User: How does an antibody grip a helical surface where exposed hydrophobic side chains sit among acids and bases? The target is the lysozyme inhibitor LprI N-terminal domain-containing protein from Acinetobacter.

Target: MSNQDQEKFILMPAELSLETATKRAEEQLAENFGIFKNMNRYCTEQELTRQKSRWIEKRAGELQDQYRALVKVVGRTSC

Starting Fv: VH: EVKLLESGGGLVKPGGSLKLSCTASGIDISKYYMSWVRQIPEKRLEWVASIDLQGDAFYPDSVAGRFTISRDNVRNILYLQMSSLRSEDTALYYCARSGSISYWGQGTLVTVSS VL: DIVMTQAAFSNPVTLGTSASISCRSTKSLLYNDGNTYLYWYLQKPGQSPQLLIYQLSNRASGVPNRFSSSGSGTDFTLRISRVEAEDVGVYYCAQALELPYTFGGGTKLEIK

A model of the two together, with the target as the first chain:
């Protein structure tokens, strides 16, 4: 019996909060904003604002989903 | 730890072609925008190409139609196919995780000379 | 295209004193969402560029708080308090507001 059979588990929050995921999504969009504007270059400013909000919301959900998959593979939920 | 390692640079004649590779570890490049940025020695940095999450590519006019960014998600490799090379394409070529451009490789040197 | 302009050299500074590096853009980088799409990079001798500041004033991870950045929509300043020997290198500003992404020509930090 080796210690490799007793993998250390890591106590992790059960979820990535929506607030944290949204902030991360906003940072990622800002870092790629020129591409985002180019993809939406025919939008009015109002349409672009809506597309930005939708992108952030979708990306935040993706980050939460990726976090859930990580927690199931490598760690146990806490509190 | 994220590591990006460029390769494939070298000496090529004007009008020639070269394919650069960027091997990534510690990051799944299919999940991020990725970029190529070049630097003429001791001169300005120039954005050269980006690829988004869907595989759509973006280029400045200086290389549009001559360069193609692509990636192999299975091997986790980013590519830059360069054709119709000119002397002004001589530079150190970095691959970078786009967006932040906070993870840069060490660069691979491309020299275009007769 | 948005042109980013920097002087090639800073005013020389003594170790332990403050330095300022200026950058100007030909178009406002302040967008109607309240964000300013201005970035600072440091390239130390023999190294690839590394991010210092994103979105005008936010320090990248691991960057000491002696680095700060401020500005208007077109005029930007990176300040380095208490300059250290490890701060030597070339500082680039860059914009990510629109394609093509563009960099300034770089400012070499000089120490007396």
């Amino acid at each position: 019996m080796s210690n490799q059979d007793q993998e250390k588990f890591i106590l992790m929050p059960a979820e990535l909060s929506l607030e944290t995921a949204t902030k991360r999504a906003e940072e990622q969009l800002a870092e790629n904003f020129g591409i985002f504007k180019n993809m939406n270059r025919y939008c009015t400013e109002q349409e672009l604002t809506r597309q930005k909000s939708r992108w952030i919301e979708k990306r935040a959900g993706e980050l939460q989903d990726q976090y859930r998959a990580l927690v199931k593979v490598v760690g146990r939920t806490s509190c | 730890e994220v590591k990006l390692l460029e390769s494939g640079g070298g000496l090529v004649k004007p009008g020639g072609s070269l394919k650069l590779s960027c091997t990534a570890s510690g990051i799944d490049i299919s999940k991020y925008y990725m970029s190529w940025v070049r630097q003429i020695p001791e001169k300005r940095l120039e954005w050269v190409a980006s690829i988004d999450l869907q595989g759509d590519a973006f280029y400045p006019d200086s290389v549009a139609g001559r360069f193609t960014i692509s990636r192999d998600n299975v091997r986790n490799i980013l590519y830059l196919q360069m054709s119709s090379l000119r002397s002004e394409d001589t530079a150190l070529y970095y691959c970078a995780r786009s967006g932040s451009i906070s993870y840069w490789g060490q660069g691979t040197l491309v020299t275009v000379s007769s | 295209d948005i042109v980013m302009t920097q002087a090639a050299f800073s005013n020389p500074v003594t170790l332990g004193t403050s330095a300022s590096i200026s950058c100007r853009s030909t178009k406002s980088l302040l967008y109607n969402d309240g964000n300013t799409y201005l970035y600072w990079y440091l390239q130390k001798p023999g190294q690839s560029p590394q991010l210092l500041i994103y979105q005008l004033s936010n320090r990248a991870s691991g960057v000491p708080n002696r680095f700060s950045s401020s500005g208007s929509g077109t005029d930007f300043t990176l300040r380095i308090s208490r300059v250290e020997a490890e701060d030597v290198g070339v500082y680039y500003c860059a914009q990510a507001l629109e394609l093509p992404y563009t960099f300034g020509g770089g400012t070499k930090l000089e120490i007396k």

Reply: It has to cover the greasy parts while satisfying nearby polar groups. All structures and binding effects here are computed, not observed. Binder residues are marked HC (heavy chain) or LC (light chain), numbered sequentially along each; unmarked residues are the target's. Each round modifies the baseline, the best design so far.

User: LC D33 forms a salt bridge with K52. Is LC D33N a stronger binder?

Reply: No, it is predicted weaker, and no reliable pose emerges. Losing the charge facing K52 may be responsible.

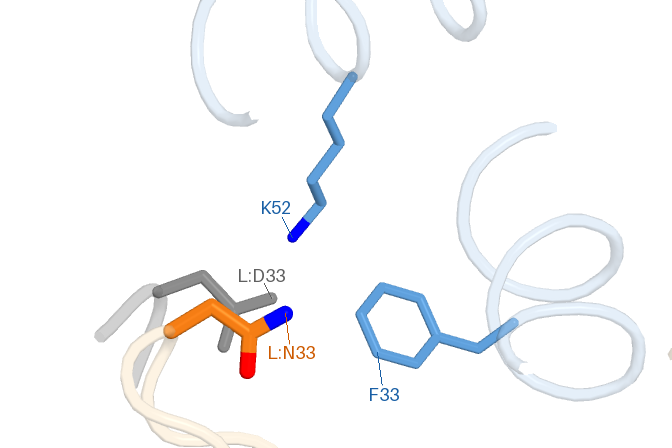
LC D33N near F33 and K52, with the old side chain gray, the new orange and target residues blue. Each close-up shows one of several predicted models, with close polar atoms joined by dashes; some don't hold up in repeat predictions, and the text doesn't count them.

User: LC Y31 rests against F33 and K37 and hydrogen-bonds to E45. Does LC Y31F outperform the baseline?

Reply: Yes, in the model, and it is kept. The ring now lies against F33 and L48, a hydrophobic patch that probably suits it better without the hydroxyl.

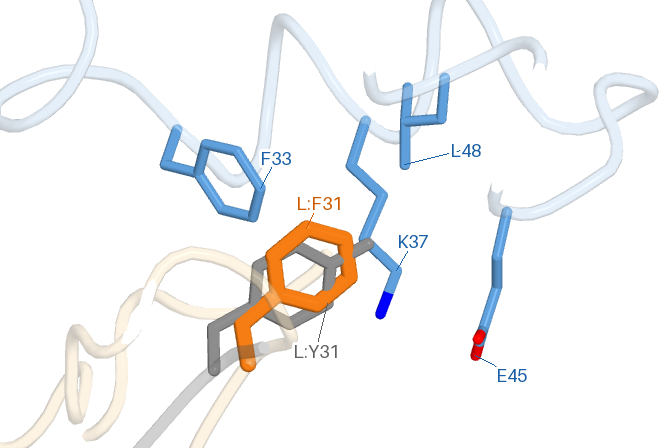
LC Y31F with F33, K37, E45 and L48.

User: LC L97 touches F33. Would LC L97Y be a step backward?

Reply: No, a predicted step forward, so it stays. Tyrosine still meets F33, and also leans on K37 and hydrogen-bonds to it. A ring with a polar tip seems suited to this mixed surface.

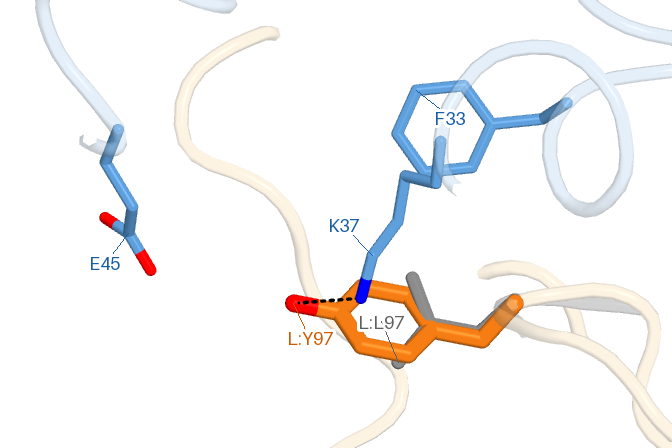
LC L97Y with F33, K37 and E45.

User: LC Y101 covers G34 and I35 and hydrogen-bonds to their backbone. How does binding shift with LC Y101R?

Reply: Downward, by prediction. Arginine finds no lasting contact, and HC R97 loses a salt bridge to E31. Leaving G34 and I35 without a replacement partner is the likely cost.

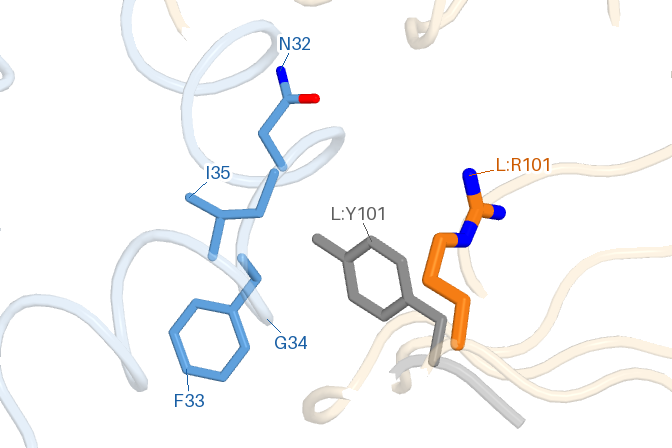
LC Y101R with N32, F33, G34 and I35.

User: HC K31 hydrogen-bonds to Q28 through its backbone, LC L30 has no stable contact, LC D33 pairs with K52, and LC N35 grazes A30 and K52. What would you anticipate from HC K31F with LC L30V, D33S and N35I?

Reply: A computed improvement, and all four carry forward. HC F31 reaches L63 and Q66 and adds a backbone hydrogen bond to R59. LC V30 and LC S33 make no lasting contact, and LC I35 only grazes A30. The new packing may outweigh the lost salt bridge, but no change is isolated.

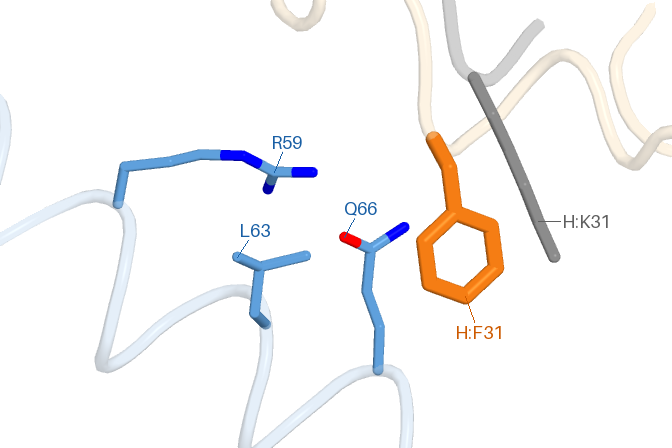
HC K31F with R59, L63 and Q66.

User: HC D52 brushes M39, LC F31 contacts F33 and L48, and LC Y37 contacts A30 and F33. Does HC D52V with LC F31Y and Y37F do anything to binding?

Reply: Yes, it weakens predicted binding. HC V52 meets I35 and both rings keep their partners, but HC F31 loses L63 and HC S98 loses its hydrogen bond to E31. The restored hydroxyl may contribute, given round two.

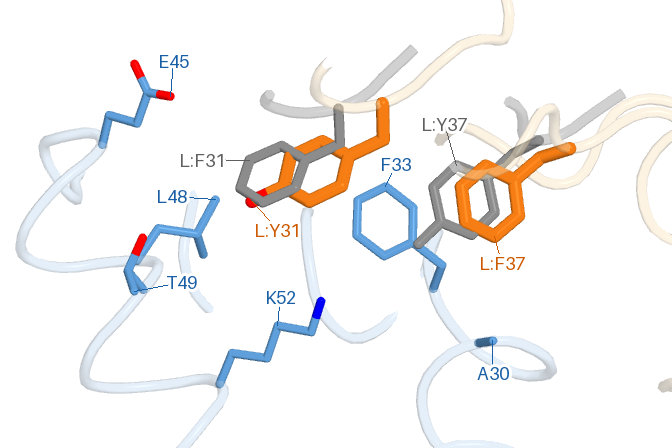
LC F31Y and Y37F with A30, F33, E45, L48, T49 and K52.

User: The HC S30 backbone hydrogen-bonds to Q66, HC L53 lies against R59, LC F31 covers F33 and L48, and LC E98 pairs with K37. Does HC S30P and L53V with LC F31N and E98I give a stronger binder?

Reply: No, far weaker in the model, with no trustworthy pose. Removing a ring and a charge pair together could explain it, though blame cannot be apportioned.

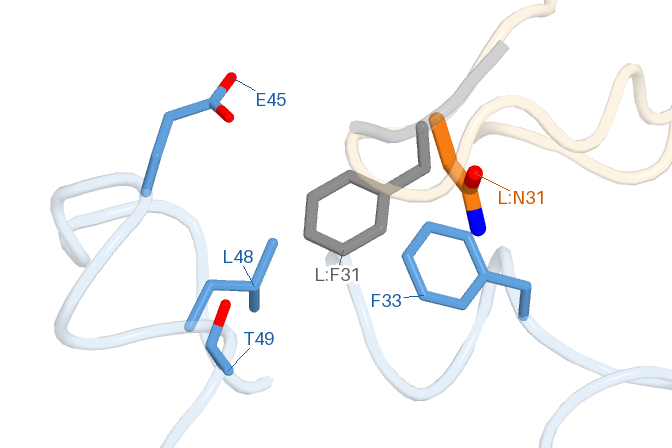
LC F31N with F33, E45, L48 and T49.

User: HC S50 just brushes I35. Does HC S50W outperform the baseline?

Reply: No, it is predicted to underperform. Tryptophan presses against N32 and I35 and hydrogen-bonds to N32, so the contacts do not explain the decline.

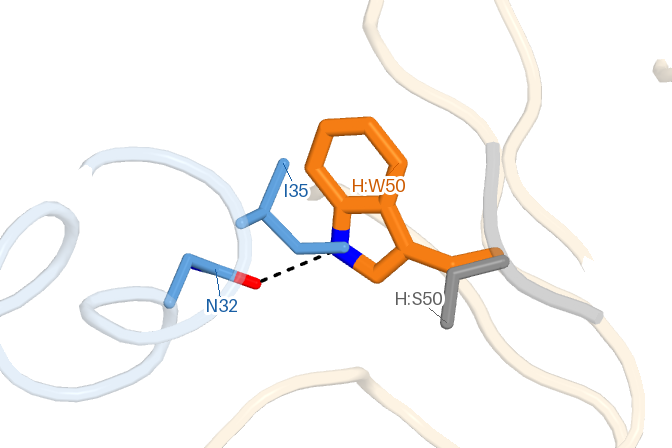
HC S50W with N32 and I35.

User: HC Y32 skims R24 and Q28. Would HC Y32R be a step backward?

Reply: Yes, modelled binding worsens. Arginine holds no contact, HC F31 loses Q28 and L63, and HC L53 loses R59. The tyrosine may brace these neighbors, and a positive charge near R24 may be unwelcome.

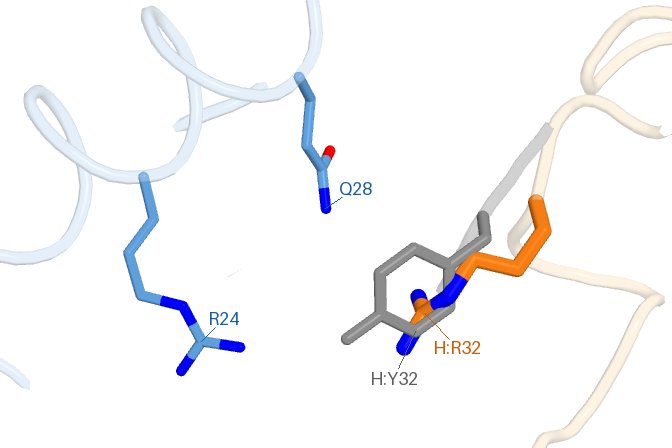
HC Y32R with R24 and Q28.

User: The HC G99 backbone hydrogen-bonds to N32, LC S33 has no regular partner, and LC Y101 covers G34 and I35, bonding to the latter's backbone. How does binding shift with HC G99E plus LC S33D and Y101K?

Reply: Upward in the prediction, making this the baseline. HC E99 keeps the N32 bond, nestles against N32, G34 and I35, and hydrogen-bonds to the backbone of the last two. LC D33 regains K52, while LC K101 has no lasting contact. Glutamate seems to inherit the tyrosine's job, which went unfilled in round four, though the three changes cannot be separated.

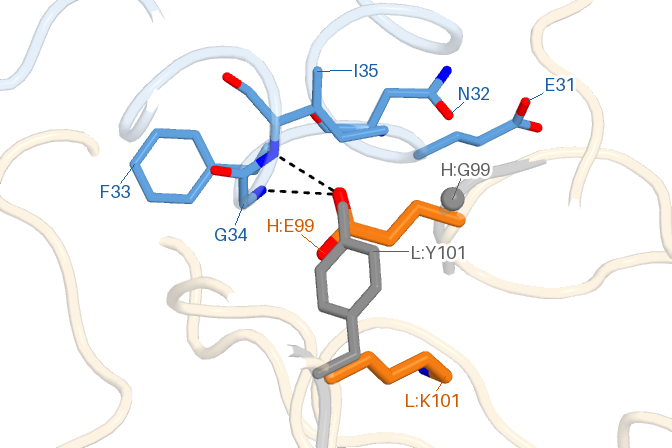
HC G99E and LC Y101K with E31, N32, F33, G34 and I35.

User: HC F31 touches L63 and Q66, HC S100 holds E31, LC F31 covers F33 and L48, and LC D33 pairs with K52. What would you anticipate from HC F31Y and S100V with LC F31N and D33E?

Reply: A large predicted decline. HC V100 and LC E33 preserve their predecessors' contacts, but HC Y31 loses L63, LC N31 loses L48, and LC Y37 loses A30. Poorer hydrophobic coverage is a plausible cause.

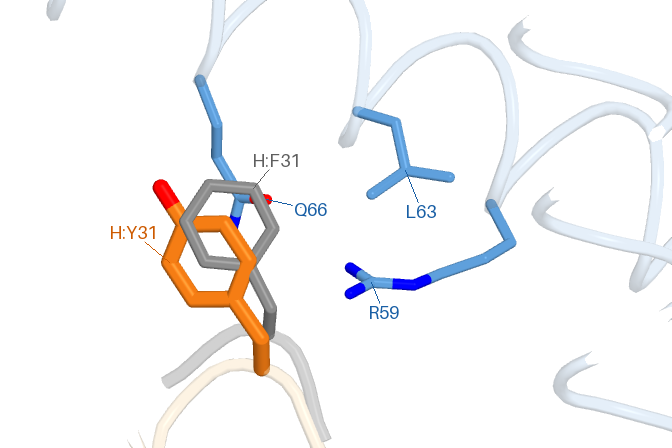
HC F31Y with R59, L63 and Q66.

User: HC F58 covers I35 and M39, HC S98 hydrogen-bonds to E31, LC Q55 skims A30 and E31, and LC L99 touches G34, I35 and N38. Does HC F58V and S98P with LC Q55M and L99P affect binding?

Reply: Yes, it greatly weakens computed binding. LC M55 settles against A30, but HC V58 loses M39, LC P99 loses I35, and HC P98 drops the E31 bond. HC E99 also loses its bonds to N32 and G34, suggesting a disturbed loop.

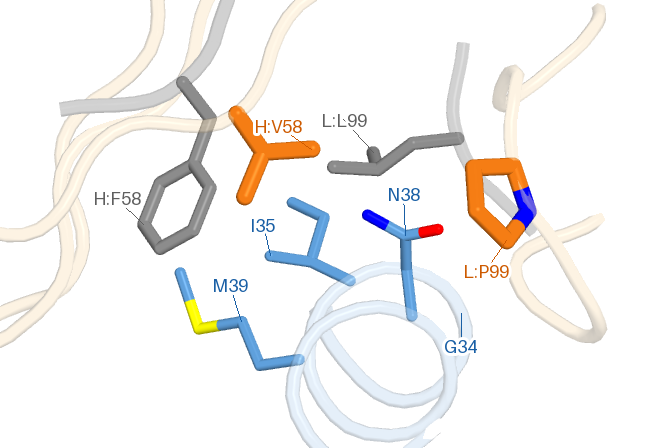
LC L99P and HC F58V with G34, I35, N38 and M39.

User: HC F31 meets L63 and Q66, HC S98 bonds to E31, HC E99 grips N32, G34 and I35, and LC Y97 spans F33 and K37. Does HC F31K, S98L and E99G with LC Y97L bind more strongly?

Reply: No, it is predicted far weaker. The three new HC residues only graze the target, and LC L97 keeps just F33. Three changes undo substitutions from earlier gains, so the loss is probably shared.

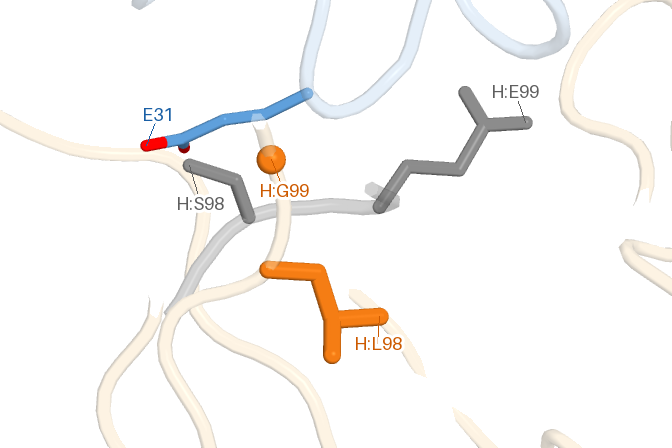
HC E99G and S98L near E31, with the old binder laid onto the new pose.

User: LC A96 makes a backbone-to-backbone hydrogen bond with G34. Does LC A96R outperform the baseline?

Reply: No, it falls far short in the model. Arginine keeps that bond and gains a salt bridge to E31, but the pose shifts: HC F31 loses L63, HC S98 its E31 bond, and HC E99 its N32 bond. There is probably too little room for it.

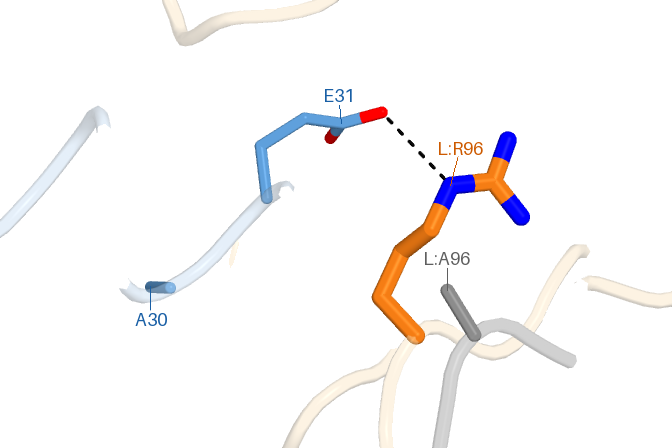
LC A96R with A30 and E31.

User: HC Y33 contacts N32, I35 and W55, HC S50 brushes I35, LC I35 brushes A30, and LC Y37 covers A30 and F33. Would HC Y33T and S50Y with LC I35R and Y37R be a step backward?

Reply: Yes, predicted binding worsens sharply, and no dependable pose is found. Losing two packing rings while adding charge near hydrophobic surface may explain it.

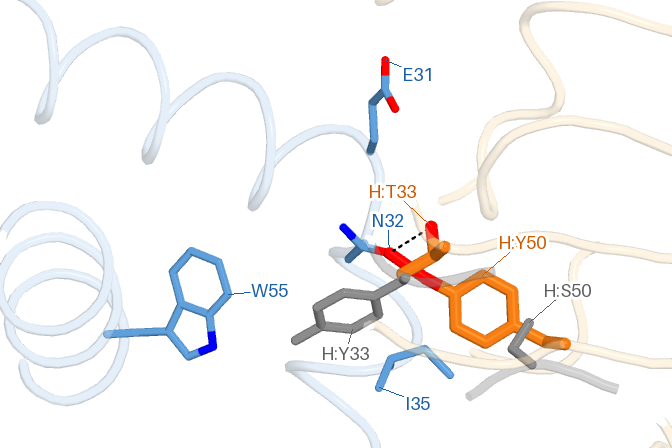
HC Y33T and S50Y with E31, N32, I35 and W55.

User: HC E99 grips N32, G34 and I35, HC S100 holds E31, LC F31 covers F33 and L48, and LC L99 touches G34, I35 and N38. How does binding shift with HC E99V and S100G plus LC F31Y and L99I?

Reply: Steeply downward, by computation. LC Y31 keeps both partners, but HC V99 and HC G100 hardly reach the target, and LC I99 retains only N38. The group likely loosens the hold on the central stretch from E31 to I35.

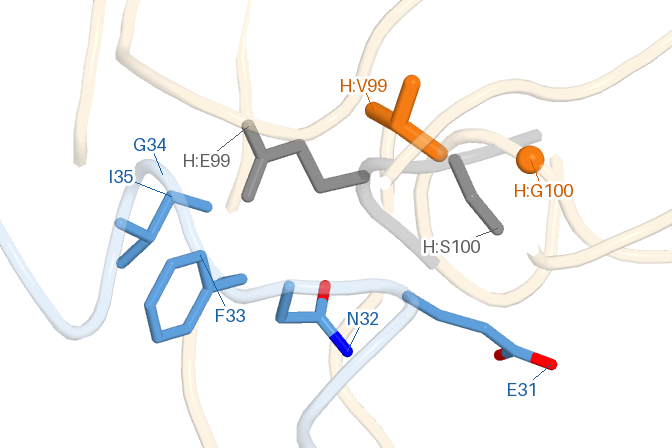
HC E99V and S100G with E31, N32, F33, G34 and I35.

User: Which design comes out best, and what does this target want?

Reply: The round ten design, predicted far better than the start and with a confident interface. It carries HC K31F and G99E, and LC L30V, Y31F, N35I, L97Y and Y101K.

Final Fv: VH: EVKLLESGGGLVKPGGSLKLSCTASGIDISFYYMSWVRQIPEKRLEWVASIDLQGDAFYPDSVAGRFTISRDNVRNILYLQMSSLRSEDTALYYCARSESISYWGQGTLVTVSS VL: DIVMTQAAFSNPVTLGTSASISCRSTKSLVFNDGITYLYWYLQKPGQSPQLLIYQLSNRASGVPNRFSSSGSGTDFTLRISRVEAEDVGVYYCAQAYELPKTFGGGTKLEIK

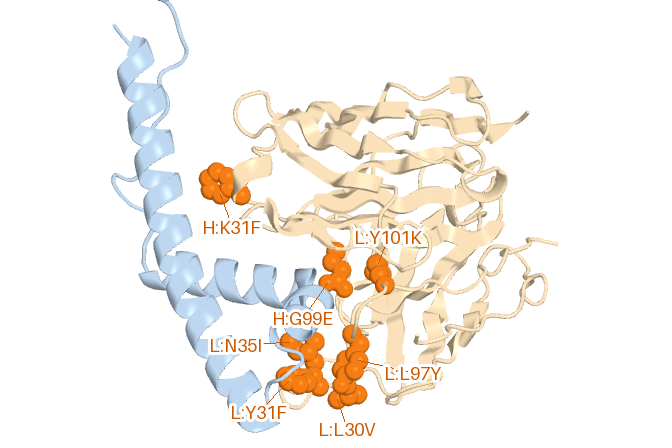
The final complex, target pale blue and binder pale orange, with side chains differing from the start as orange spheres.

The predictions favor aromatic cover for F33: phenylalanine at LC 31, also reaching L48, and tyrosine at LC 97, also reaching K37. The best design adds LC Y37 there, surrounds I35 with HC Y33, HC F58 and LC L99, and extends HC F31 to L63, though these were tested only in groups.

They also favor a hydrogen-bonding partner for the G34 and I35 backbone, here HC E99, with HC S98 and HC S100 holding E31. Acids at LC 33 and LC 98 complement K52 and K37, although one improved design lacks the first.

They disfavor bulk at LC 96 and HC 50, arginine at HC 32, and stripping rings from the hydrophobic patches. An added hydrogen bond or salt bridge is no guarantee of better predicted binding.